# Mutating a minibinder against toxin ParE1/3/4

The starting design is a 92-residue minibinder modelled with two of its helices against the toxin ParE1/3/4.

Target: MVQIKWAKRALHDLHEIYEFIATDSPRYAQIQVERIQESVLNLAKFPSLGRQVPEFPHLPYREVLVGNYRVLYRVEEKAGRILVMSVVHGRRLLKEPPNYG

Starting binder: DKVIAKNLKLLAKLIFSEEGLLKEGEEAVKILLKLRKEGKSKKDVRKAAKKFKKKVKKRHPDDEEVVEDAEFFVGDLGVRVLFGKNAEEENQ

In silico complex, binder last:
């Protein structure tokens, strides 16, 4: 079982998702964030569960789908962990990898 | 308010997930909830983040990641959680 690290961008994304949904339903917002959390916890057991990110098939990025959200991550083998890089709406095309540089 | 506290606790568990860091997450959440209860400004929250960073640096001097995470959580993320939801404060 590997460790999970959430990048700062991914934590901002979770808060933005919560805030967007909570305008209409704070309870549903919490349920959605918890579903995303639970899906990521499952990755600690099965790090290769996600598929390659279609926008960047040559990069070592993977994703899992949780409802309408894509959870983008990579396996950091040297650190023995998964880095959750971002959480985005499933219909959004990524122009660049999650890391802005 | 209970929703905000639960959200902060969830986020703290994600960022301070290692066993030796649970107290840092708990303290960070307490700081933010106290600042909210007292009606402190965004500026005061950022000051508290710098103060908390210094405490965490003393407790974890060789862990740059946790020190940066502590300042980020109480500061940037804390401001977004406490004030982003309260858009009506701009009208008060």
């Amino acid at each position: 079982m590997v460790q999970i690290k959430w990048a700062k961008r991914a934590l901002h994304d979770l808060h933005e998702i919560y805030e967007f949904i909570a305008t209409d339903s704070p309870r549903y917002a919490q349920i959605q964030v918890e579903r995303i959390q639970e899906s990521v916890l499952n990755l600690a057991k099965f790090p290769s569960l996600g598929r390659q990110v279609p926008e960047f098939p040559h990069l070592p990025y993977r994703e899992v789908l949780v409802g309408n959200y894509r959870v983008l991550y990579r396996v950091e083998e040297k650190a023995g962990r998964i880095l959750v890089m971002s959480v985005v709406h499933g219909r959004r095309l990524l122009k660049e990898p999650p890391n802005y540089g | 308010d209970k929703v905000i506290a639960k959200n902060l606790k969830l986020l703290a568990k994600l960022i301070f997930s290692e066993e030796g860091l649970l107290k840092e997450g708990e303290e960070a959440v307490k700081i933010l909830l106290k600042l909210r209860k007292e009606g402190k400004s965004k500026k005061d929250v950022r000051k508290a983040a710098k103060k908390f960073k210094k405490k965490v640096k003393k407790r974890h001097p060789d862990d740059e990641e946790v020190v940066e995470d502590a300042e980020f959580f109480v500061g940037d993320l804390g401001v977004r959680v406490l004030f982003g939801k309260n858009a009506e404060e701009e009208n008060q």

All structures here are computer models, and all effects on binding are predicted from them rather than measured.

On binder helix 1, Val3 and Asn7 lie against target Tyr18, while Leu11, Leu14 and Ile15 cover a largely hydrophobic patch. On helix 4, Glu65 and Asp69 form salt bridges with target Arg81 and Lys5, and Phe72, Arg80 and Val81 line the target helix bearing His12 and His15. Each mutant is compared with the parent, the best design so far.

## 1. L77S

Problem: Should I prioritize L77S, in helix 4, when choosing which binders to make?

Solution: No, predicted binding falls sharply. Binder Leu77 only grazes target Leu11, His12 and His15, yet the serine mutant yields no reliable binding pose. Leucine may support the binder's own packing in a way that small, polar serine cannot.

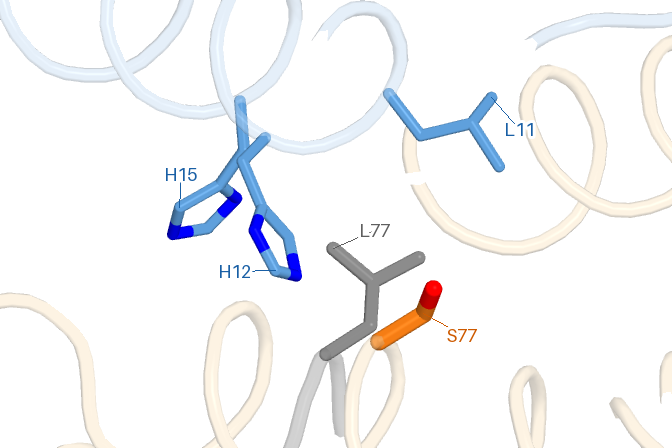
L77S near target Leu11, His12 and His15, with the old side chain gray, the new one orange and target residues blue. Only one of the repeated predictions is pictured each time, with dashes for its possible hydrogen bonds; the text counts only contacts that most of the models share.

## 2. R80M

Problem: Could R80M, in helix 4, cost the binder some grip?

Solution: Yes, the modelled grip loosens. Binder Arg80 rests against target His12 and hydrogen-bonds to it. Methionine touches His12 and His15 but loses the bond, which nonpolar contact apparently cannot replace.

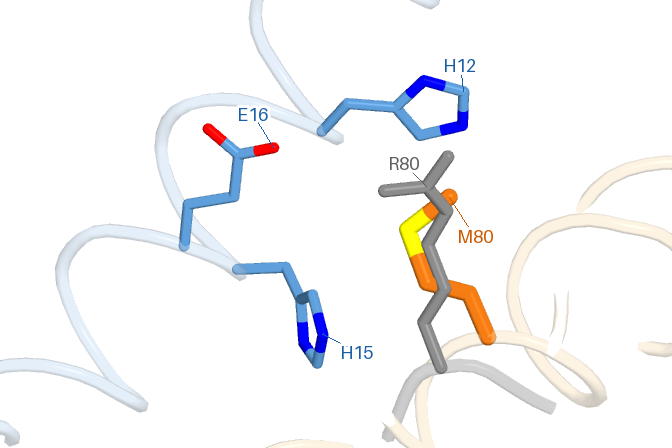
R80M beside target His12, His15 and Glu16.

## 3. D76Y

Problem: Is D76Y, in helix 4, likely to strengthen binding?

Solution: No, it is predicted to weaken it. Binder Asp76 only brushes target His12. Tyrosine hydrogen-bonds to that residue, and binder Glu18 gains contact with target Gln3, so the contacts leave the decline unexplained.

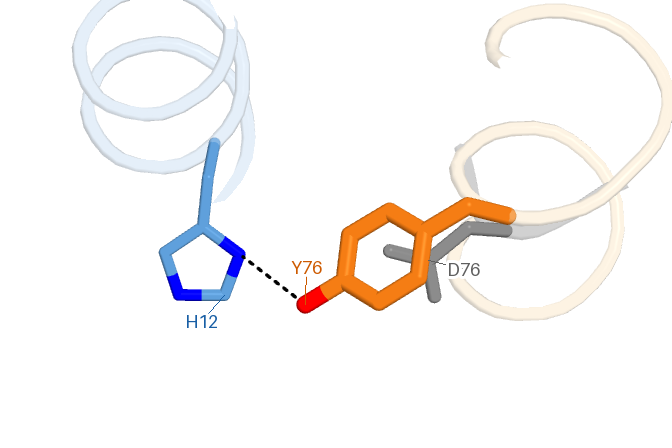
D76Y beside target His12.

## 4. R80I

Problem: Does R80I deserve priority?

Solution: No, computed binding falls. Isoleucine touches target His15 but gives up arginine's hydrogen bond and packing with His12. Together with R80M, this suggests the position needs a long side chain with a polar tip.

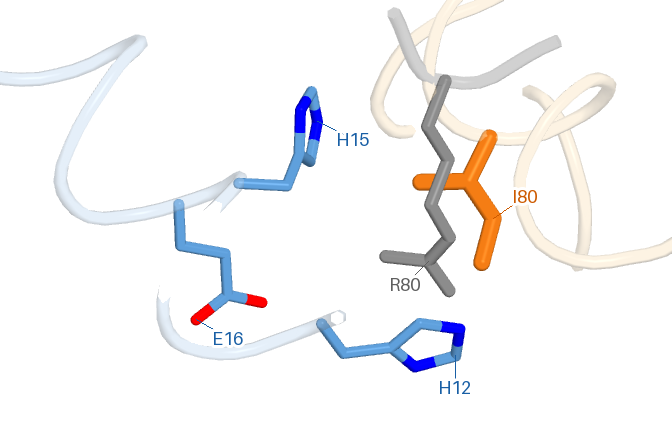
R80I beside target His12, His15 and Glu16.

## 5. F72L

Problem: Could F72L, in helix 4, loosen the binder's hold?

Solution: Yes, the predicted hold weakens. Binder Phe72 spans target Lys8, Leu11 and His12; leucine reaches only Lys8. Binder Leu14 also loses target Leu11. New contacts, a salt bridge from binder Asp76 to Lys8 and packing of binder Leu77 against His12, seem insufficient compensation in this parent.

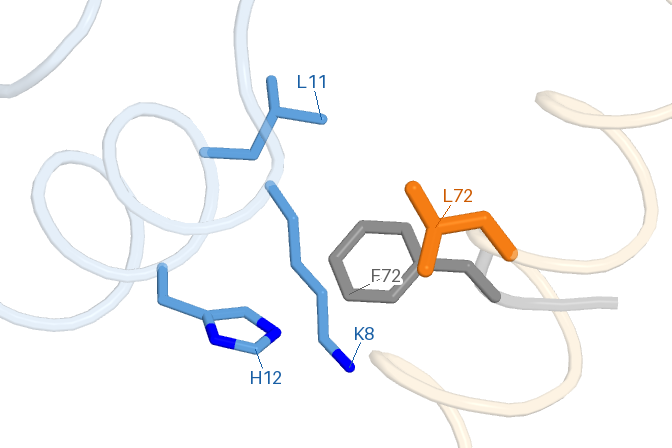
F72L beside target Lys8, Leu11 and His12.

## 6. L10F

Problem: Is L10F, in helix 1, likely to strengthen binding?

Solution: Yes, predicted binding improves, and this mutant becomes the parent. Binder Leu10 skims target Gln30, Glu34 and Gln37, whereas phenylalanine settles against Leu14, Val33, Glu34 and Gln37. The larger ring probably fills space between helices and buries more nonpolar surface.

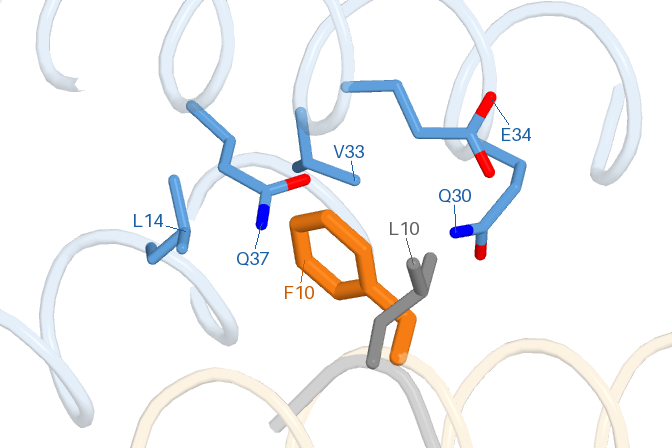
L10F among target Leu14, Gln30, Val33, Glu34 and Gln37.

## 7. V81H

Problem: Should I prioritize V81H, in helix 4?

Solution: No, modelled binding falls. Histidine keeps valine's contact with target His15 and adds a hydrogen bond. Binder Asp76 also bonds to target His12, while binder Glu65 loses its packing against Lys5. The new bonds may not repay the cost of fitting a larger, polar group here.

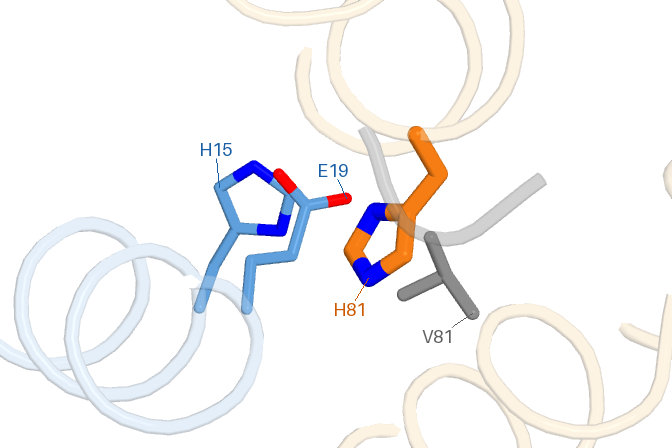
V81H beside target His15 and Glu19.

## 8. K6L

Problem: Could K6L, in helix 1, cost the binder some grip?

Solution: No, the predicted grip stays about the same, so the parent is kept. Binder Lys6 leans on target Gln30, while leucine only brushes Gln30 and Tyr18. Binder Glu65 gains a salt bridge with target Lys5. Position 6 appears to contribute little.

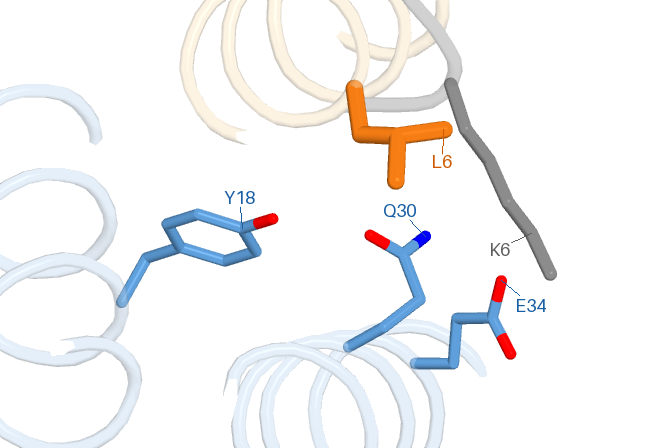
K6L near target Tyr18, Gln30 and Glu34.

## 9. E68L

Problem: Is E68L, in helix 4, likely to strengthen binding?

Solution: No, it is predicted to be neutral and is not kept. Binder Glu68 hardly reaches target Lys8, and leucine makes no lasting contact, although binder Asp76 gains a hydrogen bond to His12. A hydrophobic group presumably offers little with nothing to cover.

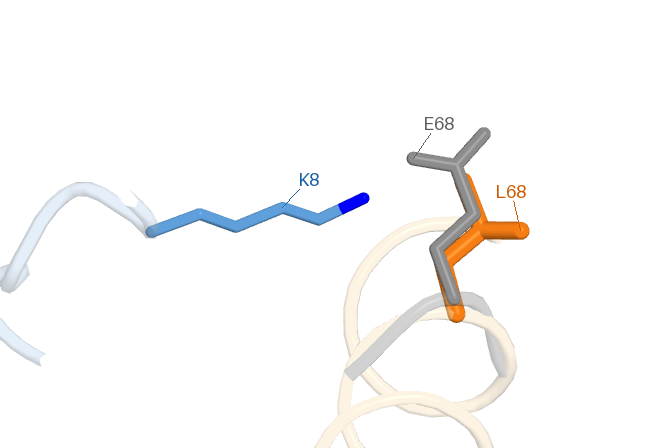
E68L near target Lys8.

## 10. F10Q

Problem: Is F10Q worth prioritizing?

Solution: No, predicted binding drops. Glutamine hydrogen-bonds to the backbone of target Gln30 and touches Gln30 and Val33, but loses the ring's contacts with target Leu14, Glu34 and Gln37. Phenylalanine beats both leucine and glutamine, suggesting that broad nonpolar coverage matters here.

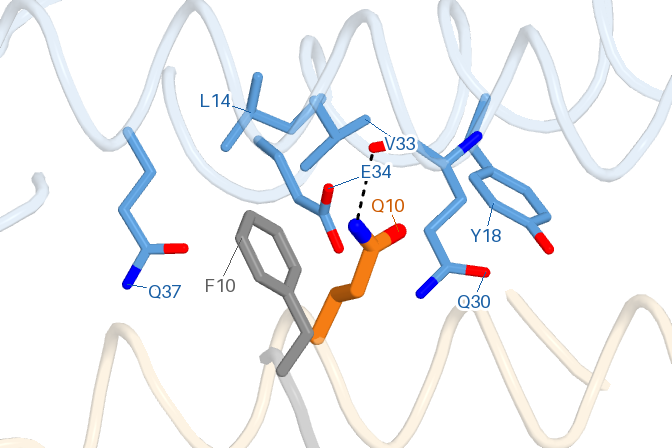
F10Q among target Leu14, Gln30, Val33, Glu34 and Gln37.

## 11. N7H

Problem: Could N7H, in helix 1, loosen the binder's hold?

Solution: No, the modelled hold tightens, and this mutant becomes the parent. Histidine preserves asparagine's contact with target Tyr18 and hydrogen bond to Gln30, then adds a bond to His15. Binder Phe10 gains contact with Gln30, while binder Glu65 loses packing against Lys5. The larger side chain may span the site better.

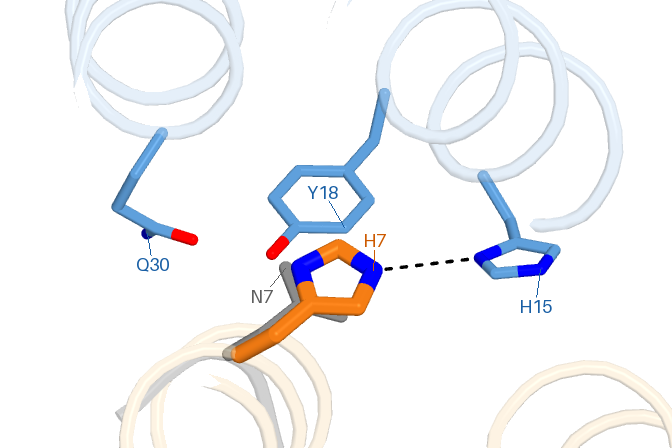
N7H among target His15, Tyr18 and Gln30.

## 12. V81H

Problem: With binder His7 in place, is V81H likely to strengthen binding?

Solution: No, it is predicted to weaken it greatly. Binder His81 again touches and hydrogen-bonds to target His15, and binder Asp76 bonds to His12, but binder His7 loses its bond to His15. Competition for that partner may compound the penalty seen earlier.

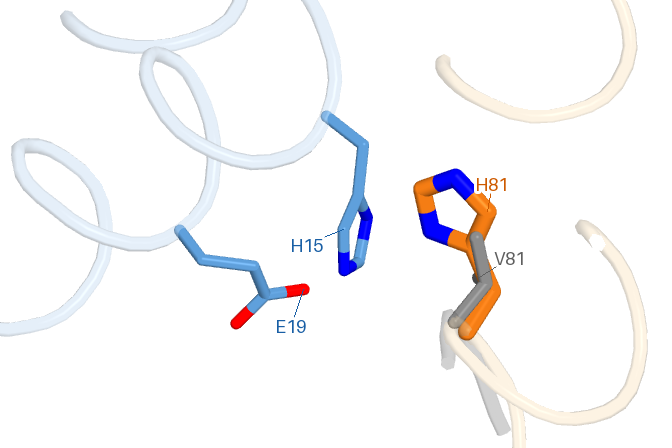
V81H beside target His15 and Glu19.

## 13. K6R

Problem: Should I prioritize K6R?

Solution: There is no particular reason to; computed binding changes little, and the parent stays. Arginine retains lysine's contact with target Gln30 and adds a salt bridge to Glu34. Binder His7 and Phe10 gain packing against target Gln30 and Leu14, respectively. The salt bridge may be too exposed to water to matter.

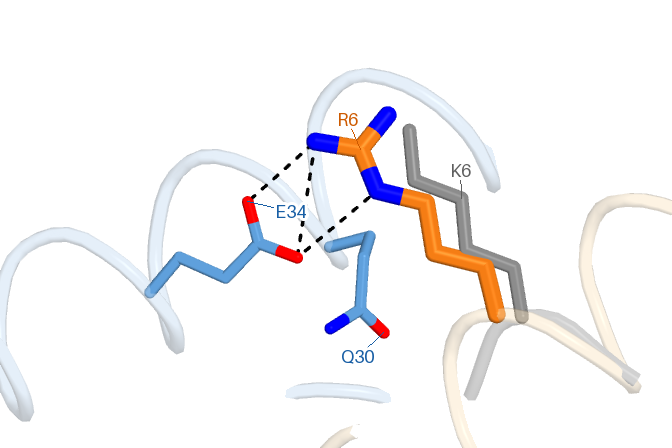
K6R beside target Gln30 and Glu34.

## 14. L14Y

Problem: Could L14Y, in helix 1, cost the binder some grip?

Solution: Yes, the predicted loss is large. Binder Leu14 nestles among target Trp6, Leu11 and Gln37; with tyrosine, no dependable pose emerges. The rigid ring and its hydroxyl probably do not fit this pocket.

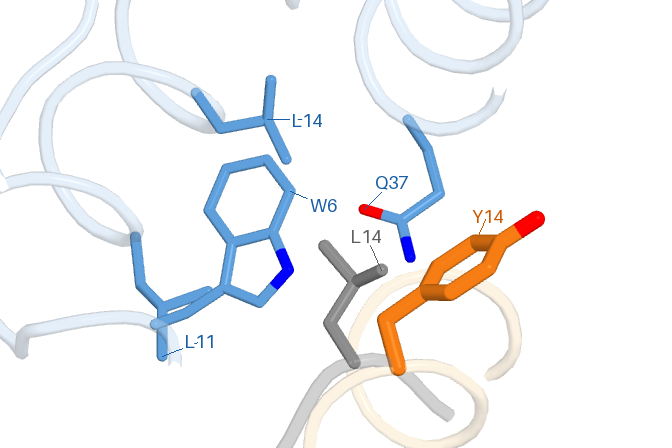
L14Y among target Trp6, Leu11, Leu14 and Gln37.

## 15. K85R

Problem: Is K85R, in a loop after helix 4, likely to strengthen binding?

Solution: No, it is modelled as neutral and is not kept. Binder Lys85 touches target Glu19, and arginine trades that packing for a backbone hydrogen bond. Binder Glu65 regains packing against Lys5. Either basic residue seems adequate here.

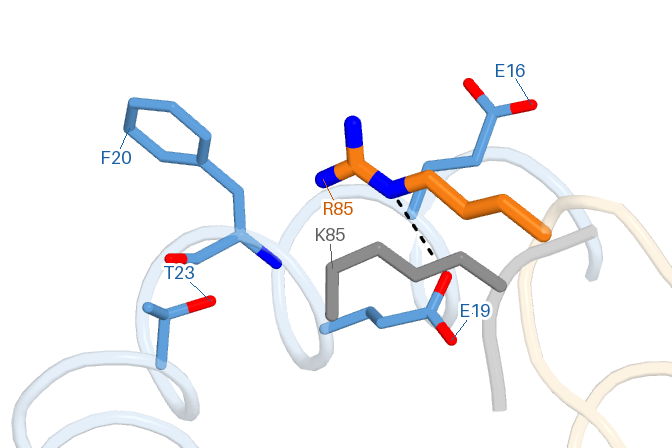
K85R near target Glu16, Glu19, Phe20 and Thr23.

## 16. F72L

Problem: In the current parent, does F72L deserve priority?

Solution: Not particularly; predicted binding is about unchanged, so Phe72 stays. Leucine keeps target Lys8 but loses Leu11, which binder Leu77 now contacts. Binder Phe10 gains target Leu14, and binder Asp76 bonds to His12. Phe72 lacks its His12 contact in this parent, so there may be less to lose than in mutant 5.

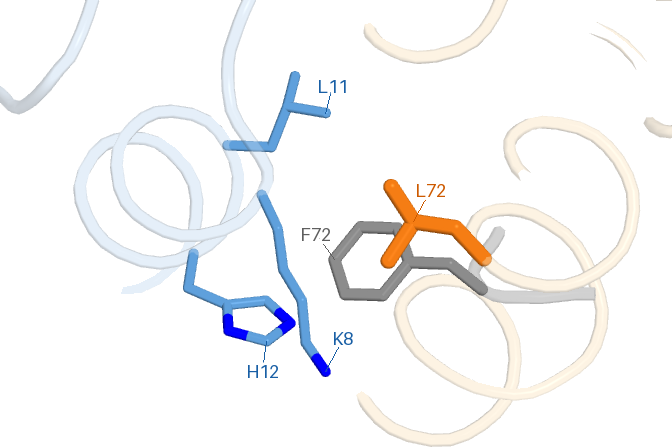
F72L beside target Lys8, Leu11 and His12.

## 17. E18D

Problem: Could E18D, in the loop after helix 1, loosen the binder's hold?

Solution: No, the computed hold stays much as before, and the parent is kept. Glutamate and the shorter aspartate both just graze target Gln3, so little appears to depend on their length.

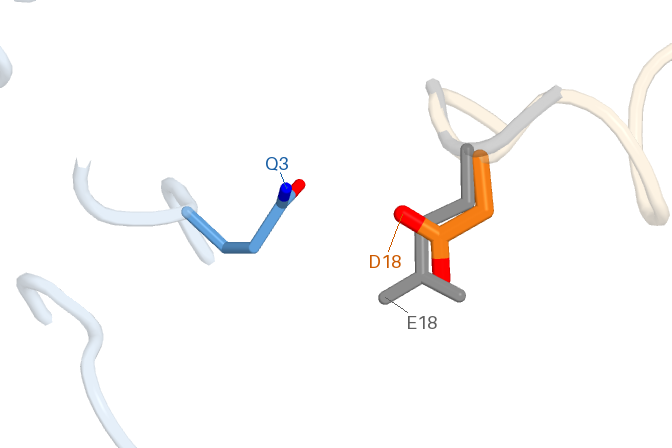
E18D near target Gln3.

## 18. H7F

Problem: Is H7F likely to strengthen binding?

Solution: Yes, predicted binding rises, and this mutant becomes the parent. Phenylalanine gives up histidine's hydrogen bonds to target His15 and Gln30 but lies against His15, Tyr18 and Val33. Binder Phe10 exchanges target Gln30 for Leu14, binder Glu65 touches Lys5, and binder Asp76 bonds to His12. The progression from asparagine through histidine to phenylalanine suggests that filling this site matters more than hydrogen bonding.

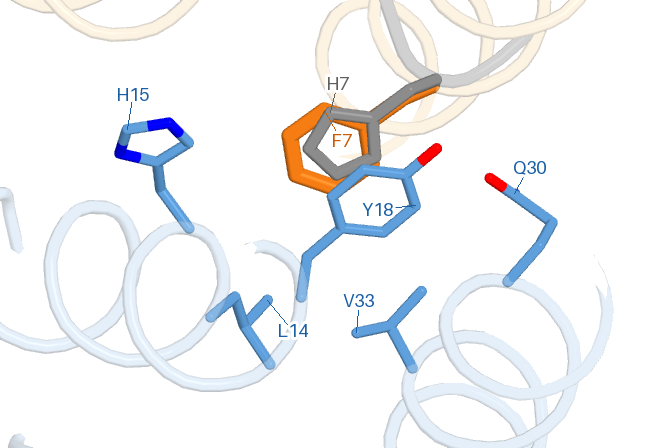
H7F among target Leu14, His15, Tyr18, Gln30 and Val33.

## What the target wants

The best design carries N7F+L10F, has a confidently modelled interface, and is predicted to bind far better than the start.

Final binder: DKVIAKFLKFLAKLIFSEEGLLKEGEEAVKILLKLRKEGKSKKDVRKAAKKFKKKVKKRHPDDEEVVEDAEFFVGDLGVRVLFGKNAEEENQ

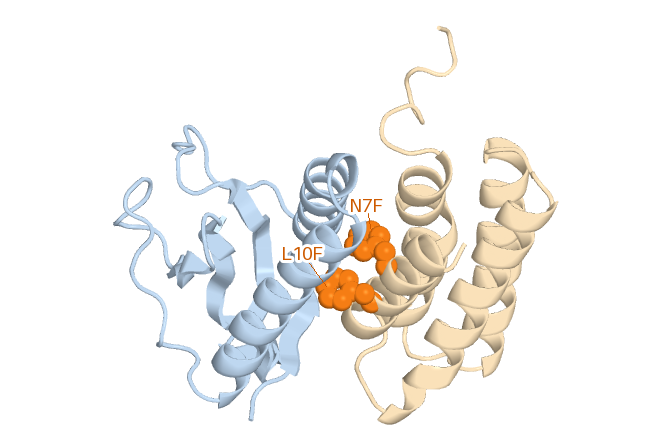
The final complex, with the target pale blue, the binder pale orange and side chains that differ from the start as orange spheres.

The predictions favor phenylalanine at binder positions 7 and 10, covering target Leu14, His15, Tyr18 and Val33. They also favor retaining leucine at binder positions 14 and 77, compact valine at 81, and arginine at 80 to hydrogen-bond with target His12. Phenylalanine is the safer choice at 72, though its advantage depends on the parent. The salt bridges from binder Glu65 and Asp69 to target Arg81 and Lys5 appear in both starting and final models but are untested.

The substitutions tried at binder positions 6, 18, 68 and 85 make little predicted difference. The models argue against tyrosine at 14 or 76, serine at 77, glutamine at 10, histidine at 81, and methionine or isoleucine at 80. Overall, they favor well-fitted nonpolar contact along helix 1, while an added hydrogen bond or salt bridge does not by itself predict tighter binding.